# Shaping a nanobody interface on YsnE

The nanobody covers a patch of YsnE, a putative N-acetyltransferase from Rhodobacterales, comprising the end of a helix, the loop after it, neighbouring strands and loops, and the C-terminal tail. All structures and binding effects described here are computed, not measured.

Target sequence: MITVTPAAATDPEAVRLLDASQALMKQLYKPEENNFLSHAALSRPDIRFFLARSGDEVLGCGALQIKSGYGEIKSFYTDEAARGRGVGSALLTRIEDEARANALPILRLETGDALAAACRLYEARGYARCGAFGDYADNGVSVFMEKTLPPAQADAG

Starting binder: QVQLVESGGGLVQAGGSLRLSCAASGFDFSDSAMHWYRQAPGKEREWVAAIAKIGDFTHYADSVKGRFTISRDNAKNTVYLQMNSLKPEDTAVYYCNVQLFSSSGTLYNYWGQGTQVTVSS

The two are predicted to dock like this:
Amino acid sequence: MITVTPAAATDPEAVRLLDASQALMKQLYKPEENNFLSHAALSRPDIRFFLARSGDEVLGCGALQIKSGYGEIKSFYTDEAARGRGVGSALLTRIEDEARANALPILRLETGDALAAACRLYEARGYARCGAFGDYADNGVSVFMEKTLPPAQADAG
Amino acid sequence: QVQLVESGGGLVQAGGSLRLSCAASGFDFSDSAMHWYRQAPGKEREWVAAIAKIGDFTHYADSVKGRFTISRDNAKNTVYLQMNSLKPEDTAVYYCNVQLFSSSGTLYNYWGQGTQVTVSS
Repeated sequence: MITVTPAAATDPEAVRLLDASQALMKQLYKPEENNFLSHAALSRPDIRFFLARSGDEVLGCGALQIKSGYGEIKSFYTDEAARGRGVGSALLTRIEDEARANALPILRLETGDALAAACRLYEARGYARCGAFGDYADNGVSVFMEKTLPPAQADAG
Repeated sequence: QVQLVESGGGLVQAGGSLRLSCAASGFDFSDSAMHWYRQAPGKEREWVAAIAKIGDFTHYADSVKGRFTISRDNAKNTVYLQMNSLKPEDTAVYYCNVQLFSSSGTLYNYWGQGTQVTVSS
């Protein structure tokens, strides 16, 4: 059973996953093409950071950055050995619940075009491609996606 | 324990105005987004409006845009719904809502008991 809970980005297991993610990004993209947040930036008050676990095994991470009118998914990474176990889907479920609890009507993300597995996961979870948002510029390699989060309807009580 | 208490409902003629209030307690109100929902007789409960925790972002259902305004006063733990240009179609019980995580990480809805708004033609 995979559980997803709030965690500090400075937790040693979080640092391990973030370092692995950044190493992958540096292999795939030039420095000017990378948009990852530093470990220190992930500790800011507008960030909600999460770890996914199965028992004591830490399997992945992801973060929600809360902005005015939307949330941005940041630092989304599944450990290589844990791929194919539904970790990314569990992380997205928790991040989407966090966004709803903060009345965020839309989630957005930037990822790389070489990250095909992540793009497929987002698409399978209802994210659709969009244009660059916020302060992002379209650099030719970034993929931007968004998902509208409608409020609870119908069986709300 | 979470409590949400709506007030300010009543009978009003079409074109009139009402202001609803929701007094909140039992949770960290200033760190929570707040919502209004409504339920007309024989219909499903529908979302009306939401406000972010510091009031910097609001959004509305299409059916009420331009007529209703959600606001909050974090010092009084109160959320408001100003309803202008009321129509008979706005007749409903209006509910205040918050979504909070349990200690186990489950997201729960909490509701008030509601306040009746009746708009006569």

Numbering is sequential along each chain, not by an antibody scheme. Each step modifies the reference, the best design so far.

## CDR2 and its neighbours at the helix end

Step 1 puts proline in place of Lys53 and glutamate in place of Gly55. The lysine lies near target Arg48, while the glycine has no steady partner. The pair yields a tighter predicted binder and becomes the reference. Pro53 rests against target Asn102, Glu55 grazes target Ser68, and binder Ile54 gains target Ile66. Relief of repulsion between positive charges may contribute, though neither substitution is tested alone.

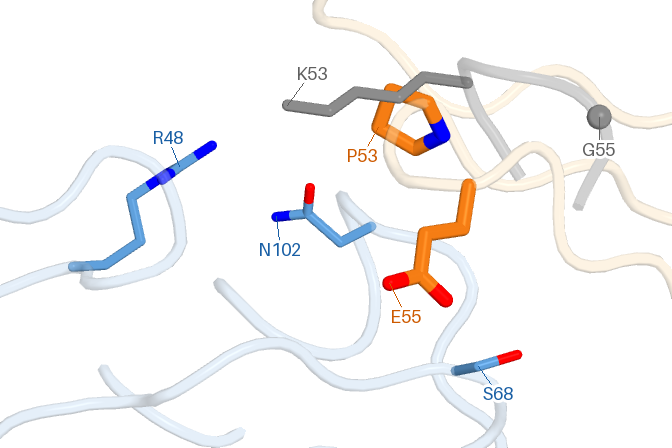
Proline in place of Lys53 and glutamate in place of Gly55, with old side chains gray, new ones orange, and target Arg48, Ser68 and Asn102 blue. These views use one predicted model apiece and draw its polar contacts as dashes; the description keeps to bonds found in a majority of the models.

Step 2 puts phenylalanine in place of His35, which skims target Arg100 and Ala103, and threonine in place of Pro53, which meets target Asn102. Predicted affinity climbs, and both are carried forward. Phe35 lies against target Ala101 and Ala103, Thr53 brushes target Ile66, and binder Ile54 gains target Lys67 and Ser68. A nonpolar ring plausibly suits the alanine methyl groups.

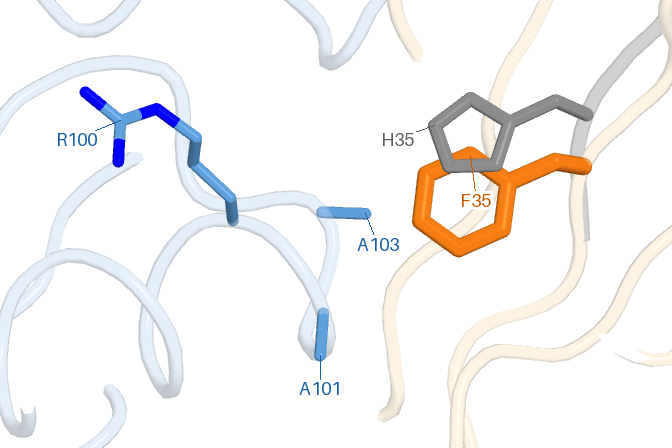
Phenylalanine in place of His35, beside target Arg100, Ala101 and Ala103.

Step 3 tries leucine in place of Ala52, which lightly touches target Asn102 and Ala103, and tyrosine in place of Gln99, which rests on target Ala101. Predicted affinity stands far below that of the reference. No reliable binding arrangement emerges, so contacts cannot explain the loss.

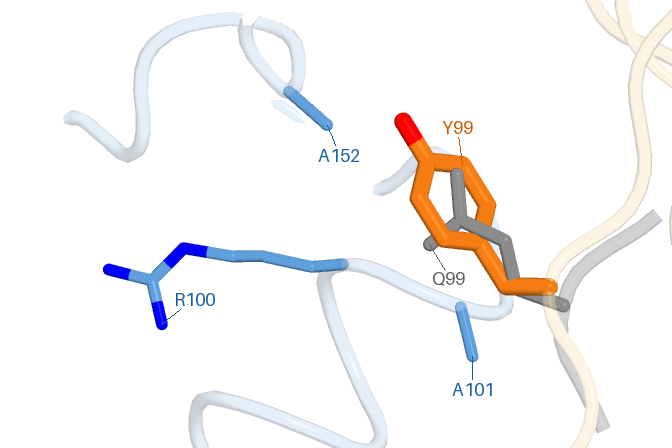
Tyrosine in place of Gln99, with target Arg100, Ala101 and Ala152.

Step 4 sets serine in place of Thr53, which brushes target Ile66, and tyrosine in place of Phe57, which covers target Gly69 and Pro105. This yields a looser binder in the model. Ser53 grazes target Asn102 and Tyr57 adds target Ser68, but binder Ile54 and Glu55 lose their packing with target Lys67 and Ser68, respectively. CDR2 may sit less snugly as a result.

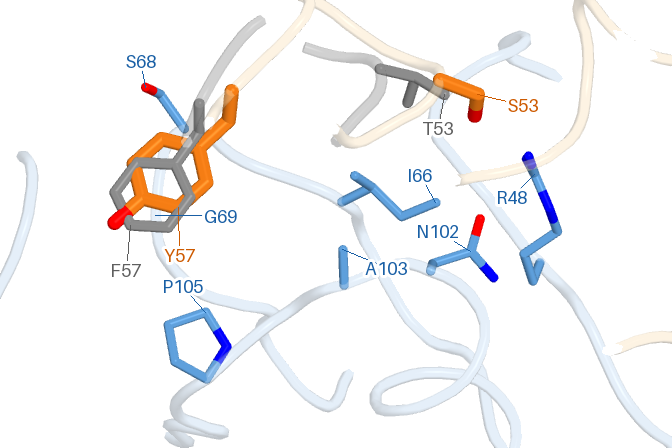
Serine in place of Thr53 and tyrosine in place of Phe57, with target Ile66, Ser68, Gly69, Asn102 and Pro105.

Step 5 introduces tyrosine in place of Ile51 and leucine in place of Ala52. Both old residues skim target Ala103, and Ala52 also skims target Asn102. Computed affinity drops steeply, and the binder's placement becomes uncertain. Leu52, shared with step 3, is a suspect, although it never appears alone.

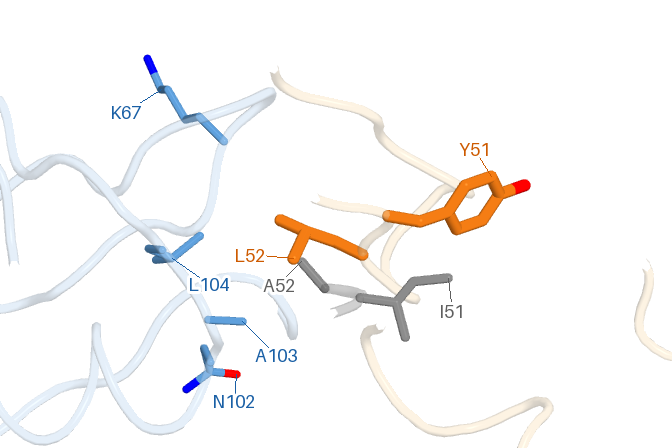
Tyrosine in place of Ile51 and leucine in place of Ala52, with target Lys67, Asn102, Ala103 and Leu104.

## CDR1 and the helix-end loop

Step 6 puts serine in place of Ala33, which nestles against target Asn102 and Ala103, and arginine in place of Ser104, which grazes target Thr5. Expected affinity stands far below the reference level. Ser33 hydrogen-bonds to the backbone of target Asn102 but leaves Ala103, while Arg104 remains peripheral. A salt bridge between binder Asp31 and target Arg48 also disappears. The new hydrogen bond apparently does not repay these losses.

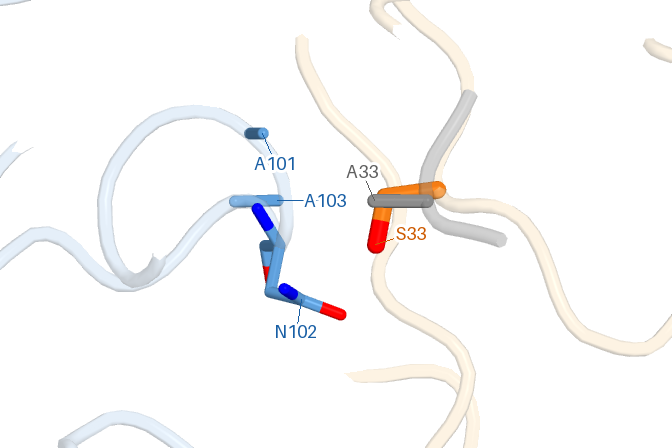
Serine in place of Ala33, beside target Ala101, Asn102 and Ala103.

Step 7 uses asparagine in place of Phe35, which contacts target Ala101 and Ala103, and valine in place of Ile54, which spans target Ile66 to Ser68. The result is a looser predicted binder. The nanobody shifts, leaving Asn35 only skimming target Ala103 and Val54 against target Asp46 and Ile66. Binder Asp31 loses its salt bridge, and binder Tyr37 its hydrogen bond to the backbone of target Ala152. The smaller side chains may support the original orientation less well.

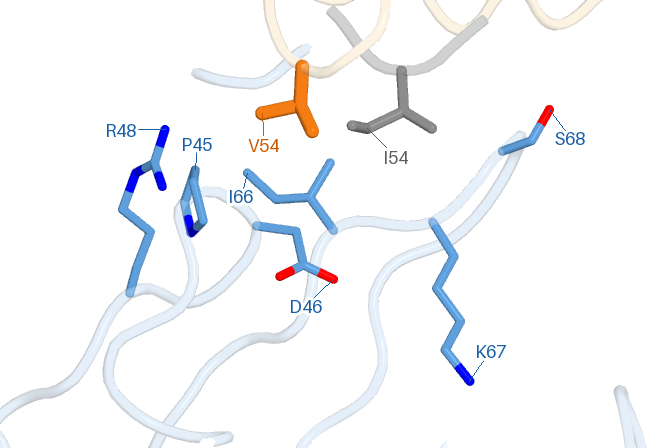
Valine in place of Ile54, with target Asp46, Ile66, Lys67 and Ser68.

## The loop backbones and the helix face

Step 8 places arginine at two sites: in place of Ala52, which lightly touches target Asn102 and Ala103, and in place of Gln99, which meets target Ala101. Predicted affinity climbs, and this design becomes the reference. Arg52 lies along target Ile66 and Asn102 and hydrogen-bonds to the target backbone at Lys67, Ser68, Asn102 and Ala103. Arg99 keeps the contact with target Ala101. Arginine's reach and hydrogen-bond donors probably let position 52 bridge the two loops, outweighing some packing lost nearby, but its share of the gain is not isolated.

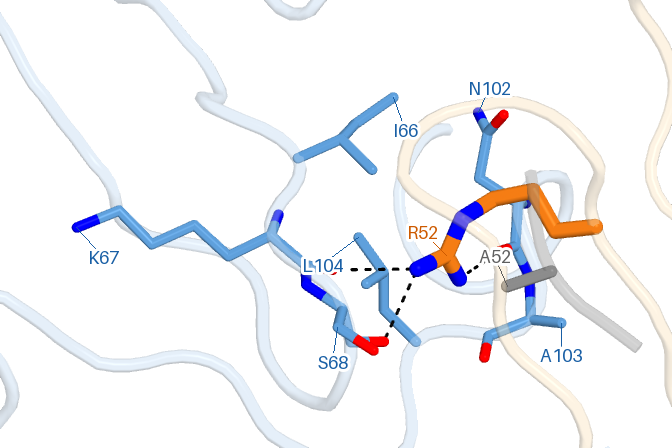
Arginine in place of Ala52, with target Ile66, Lys67, Ser68, Asn102 and Ala103.

Step 9 tries histidine in place of Phe101, which lies across target Arg94, Asp97 and Glu98, and serine in place of Thr106, which has no steady partner. Modelled affinity stands far below that of the reference. His101 hydrogen-bonds to target Arg94 and Glu98 but no longer packs against the latter, and Ser106 stays free. Exposed hydrogen bonds compete with water, so they may be worth less than the phenyl ring's broad contact.

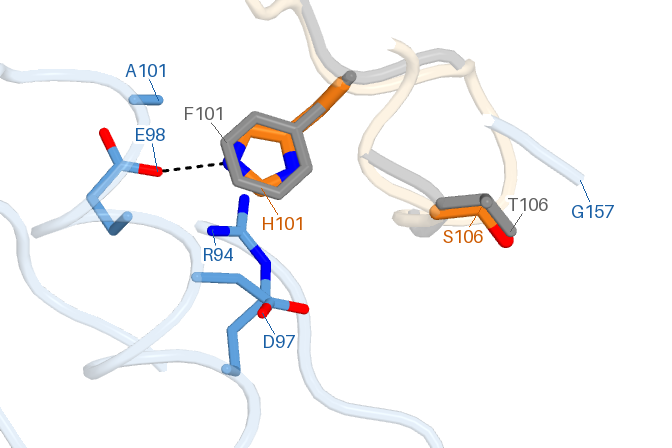
Histidine in place of Phe101 and serine in place of Thr106, with target Arg94, Asp97, Glu98 and Gly157.

Step 10 sets methionine in place of the loop-bridging Arg52 and threonine in place of Arg99, which rests on target Ala101. These yield a far looser predicted binder, with no dependable docking geometry. Methionine is long but cannot donate arginine's hydrogen bonds, a likely part of the loss.

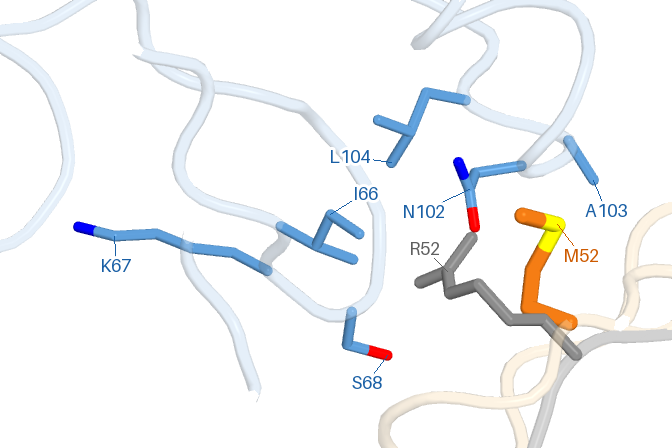
Methionine in place of Arg52, overlaid on the earlier design's pose, with target Ile66 to Ser68 and Asn102 to Leu104.

## CDR3 and the C-terminal tail

Step 11 puts arginine in place of Thr106 and serine in place of Asn109, neither of which steadily touches the target. Predicted affinity is roughly preserved, and the reference is unchanged. Both new residues only brush the target's tail, at Gly157 and, for Ser109, also Ala154. Such glancing contacts probably contribute little.

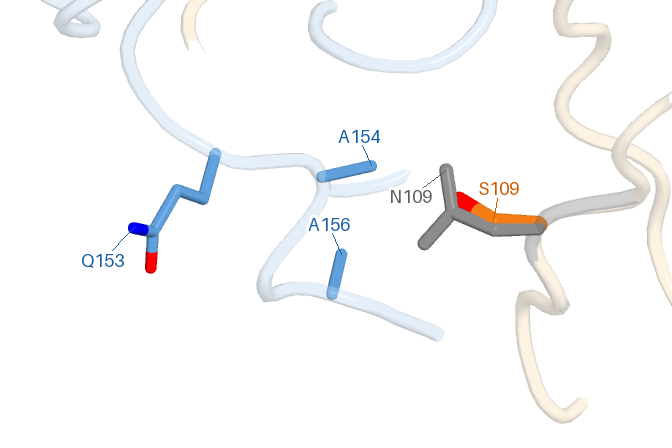
Serine in place of Asn109, with target Gln153, Ala154 and Ala156.

Step 12 introduces aspartate in place of Glu55 and tyrosine in place of Arg99. The glutamate contacts target Ile66, Lys67 and the similarly charged Asp46, and the arginine contacts target Ala101. Computed affinity stands far below the reference level, and the complex cannot be modelled with confidence. Tyr99 also appears in step 3, so its rigid ring may fit poorly here, though aspartate could share the blame.

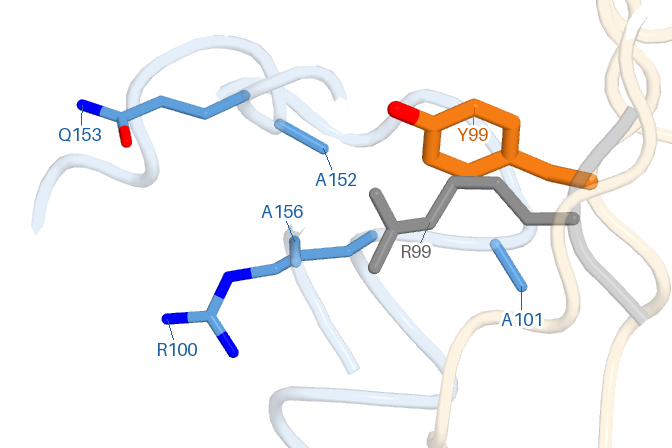
Tyrosine in place of Arg99, overlaid on the earlier design's pose, with target Arg100, Ala101 and Ala152.

## Packing against the loops and helix

Step 13 uses threonine in place of Phe57, which covers target Ser68, Gly69 and Pro105, and glutamine in place of Leu107, which meets target Asp97. This yields a far looser binder in the prediction. Gln107 keeps its partner, but Thr57 has none, and binder Arg52 loses target Ile66 and its hydrogen bond to Asn102. The ring probably both covers the glycine and proline surface and helps position the arginine.

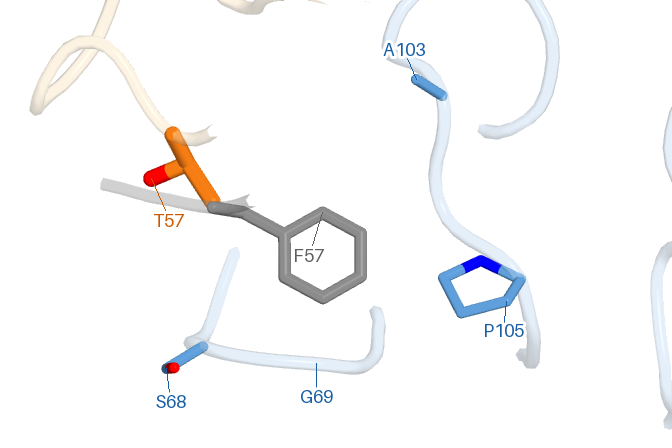
Threonine in place of Phe57, with target Ser68, Gly69, Ala103 and Pro105.

Step 14 puts serine in place of Arg52, which bonds to both target loops, and methionine in place of Phe101, which covers the helix. Predicted affinity slips. The binder moves, Ser52 merely grazes target Asn102 and Ala103, and Met101 settles on target Pro6. Packing regained elsewhere, including binder Phe35 on target Ala101, may cushion the loss.

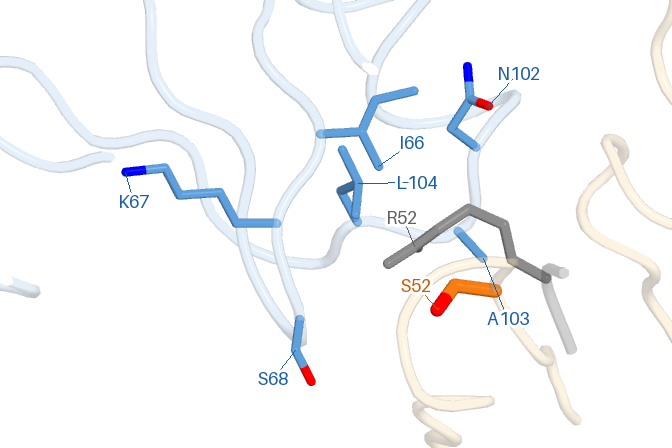
Serine in place of Arg52, with target Ile66, Lys67, Ser68, Asn102 and Ala103.

Step 15 tries leucine in place of Ile54, which contacts target Ile66, and arginine in place of His59, which contacts target Pro105. Expected affinity stands far below that of the reference. Both contacts survive and Leu54 adds target Asp46, but binder Asp31 loses its salt bridge. These changes do not readily explain so large a fall.

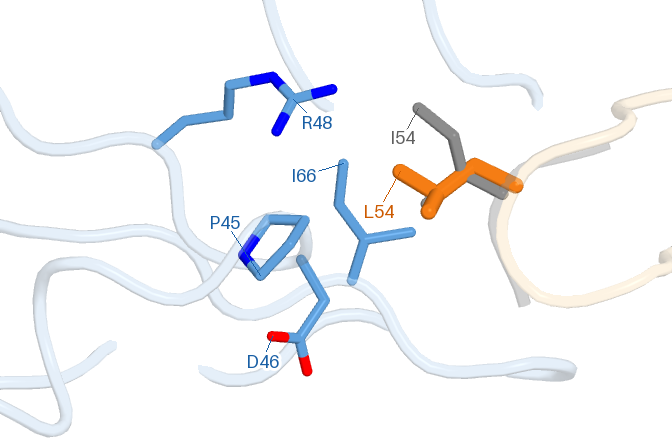
Leucine in place of Ile54, with target Pro45, Asp46, Arg48 and Ile66.

Step 16 sets valine in place of Ile54, against target Ile66, and valine in place of Phe101, against target Arg94, Asp97 and Glu98. Predicted affinity falls sharply, with no trustworthy model of the complex. Shortening both side chains may remove support from separate parts of the interface at once.

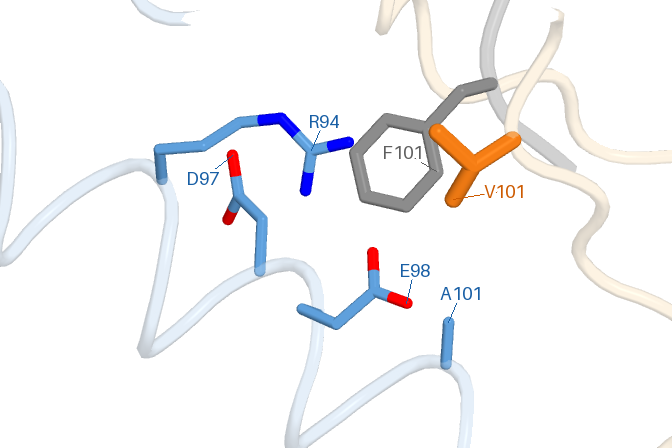
Valine in place of Phe101, with target Arg94, Asp97, Glu98 and Ala101.

## The whole interface

The best design is that of step 8, predicted to bind far better than the start and modelled with a confident interface. It carries Phe35, Arg52, Thr53, Glu55 and Arg99 from steps 1, 2 and 8.

Final binder: QVQLVESGGGLVQAGGSLRLSCAASGFDFSDSAMFWYRQAPGKEREWVAAIRTIEDFTHYADSVKGRFTISRDNAKNTVYLQMNSLKPEDTAVYYCNVRLFSSSGTLYNYWGQGTQVTVSS

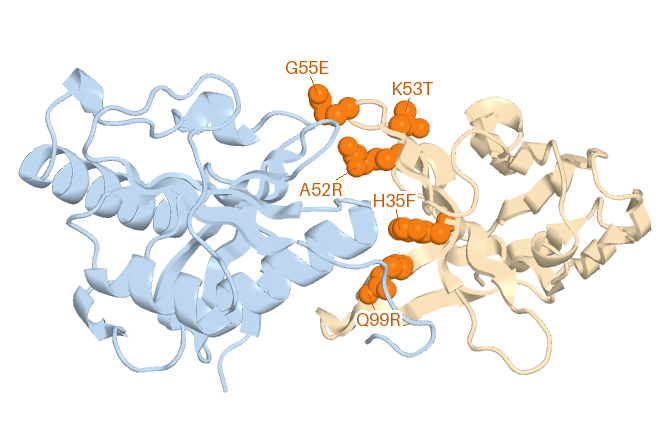
The final complex, with the target pale blue, the binder pale orange, and side chains that differ from the start as orange spheres.

Because substitutions come in pairs, preferences at single positions remain inferences. The predictions favor a long hydrogen-bond donor, arginine, at binder position 52 to join the backbones of the target's loops. Around it they favor phenylalanine at binder position 35 against target Ala103, at 57 over target Gly69 and Pro105, and at 101 across the helix. The favored binder also keeps small Ala33, branched Ile54, His59 and flexible Arg99, while its Asp31 pairs with target Arg48 and its framework residues Tyr37, Arg45, Trp47 and Trp111 hold the target's tail.

The predictions argue against lysine at binder position 53, leucine or methionine at 52, tyrosine at 99, and smaller or more polar replacements for the interface phenylalanines. They favor adding hydrogen bonds where the main aromatic contacts and the salt bridge survive.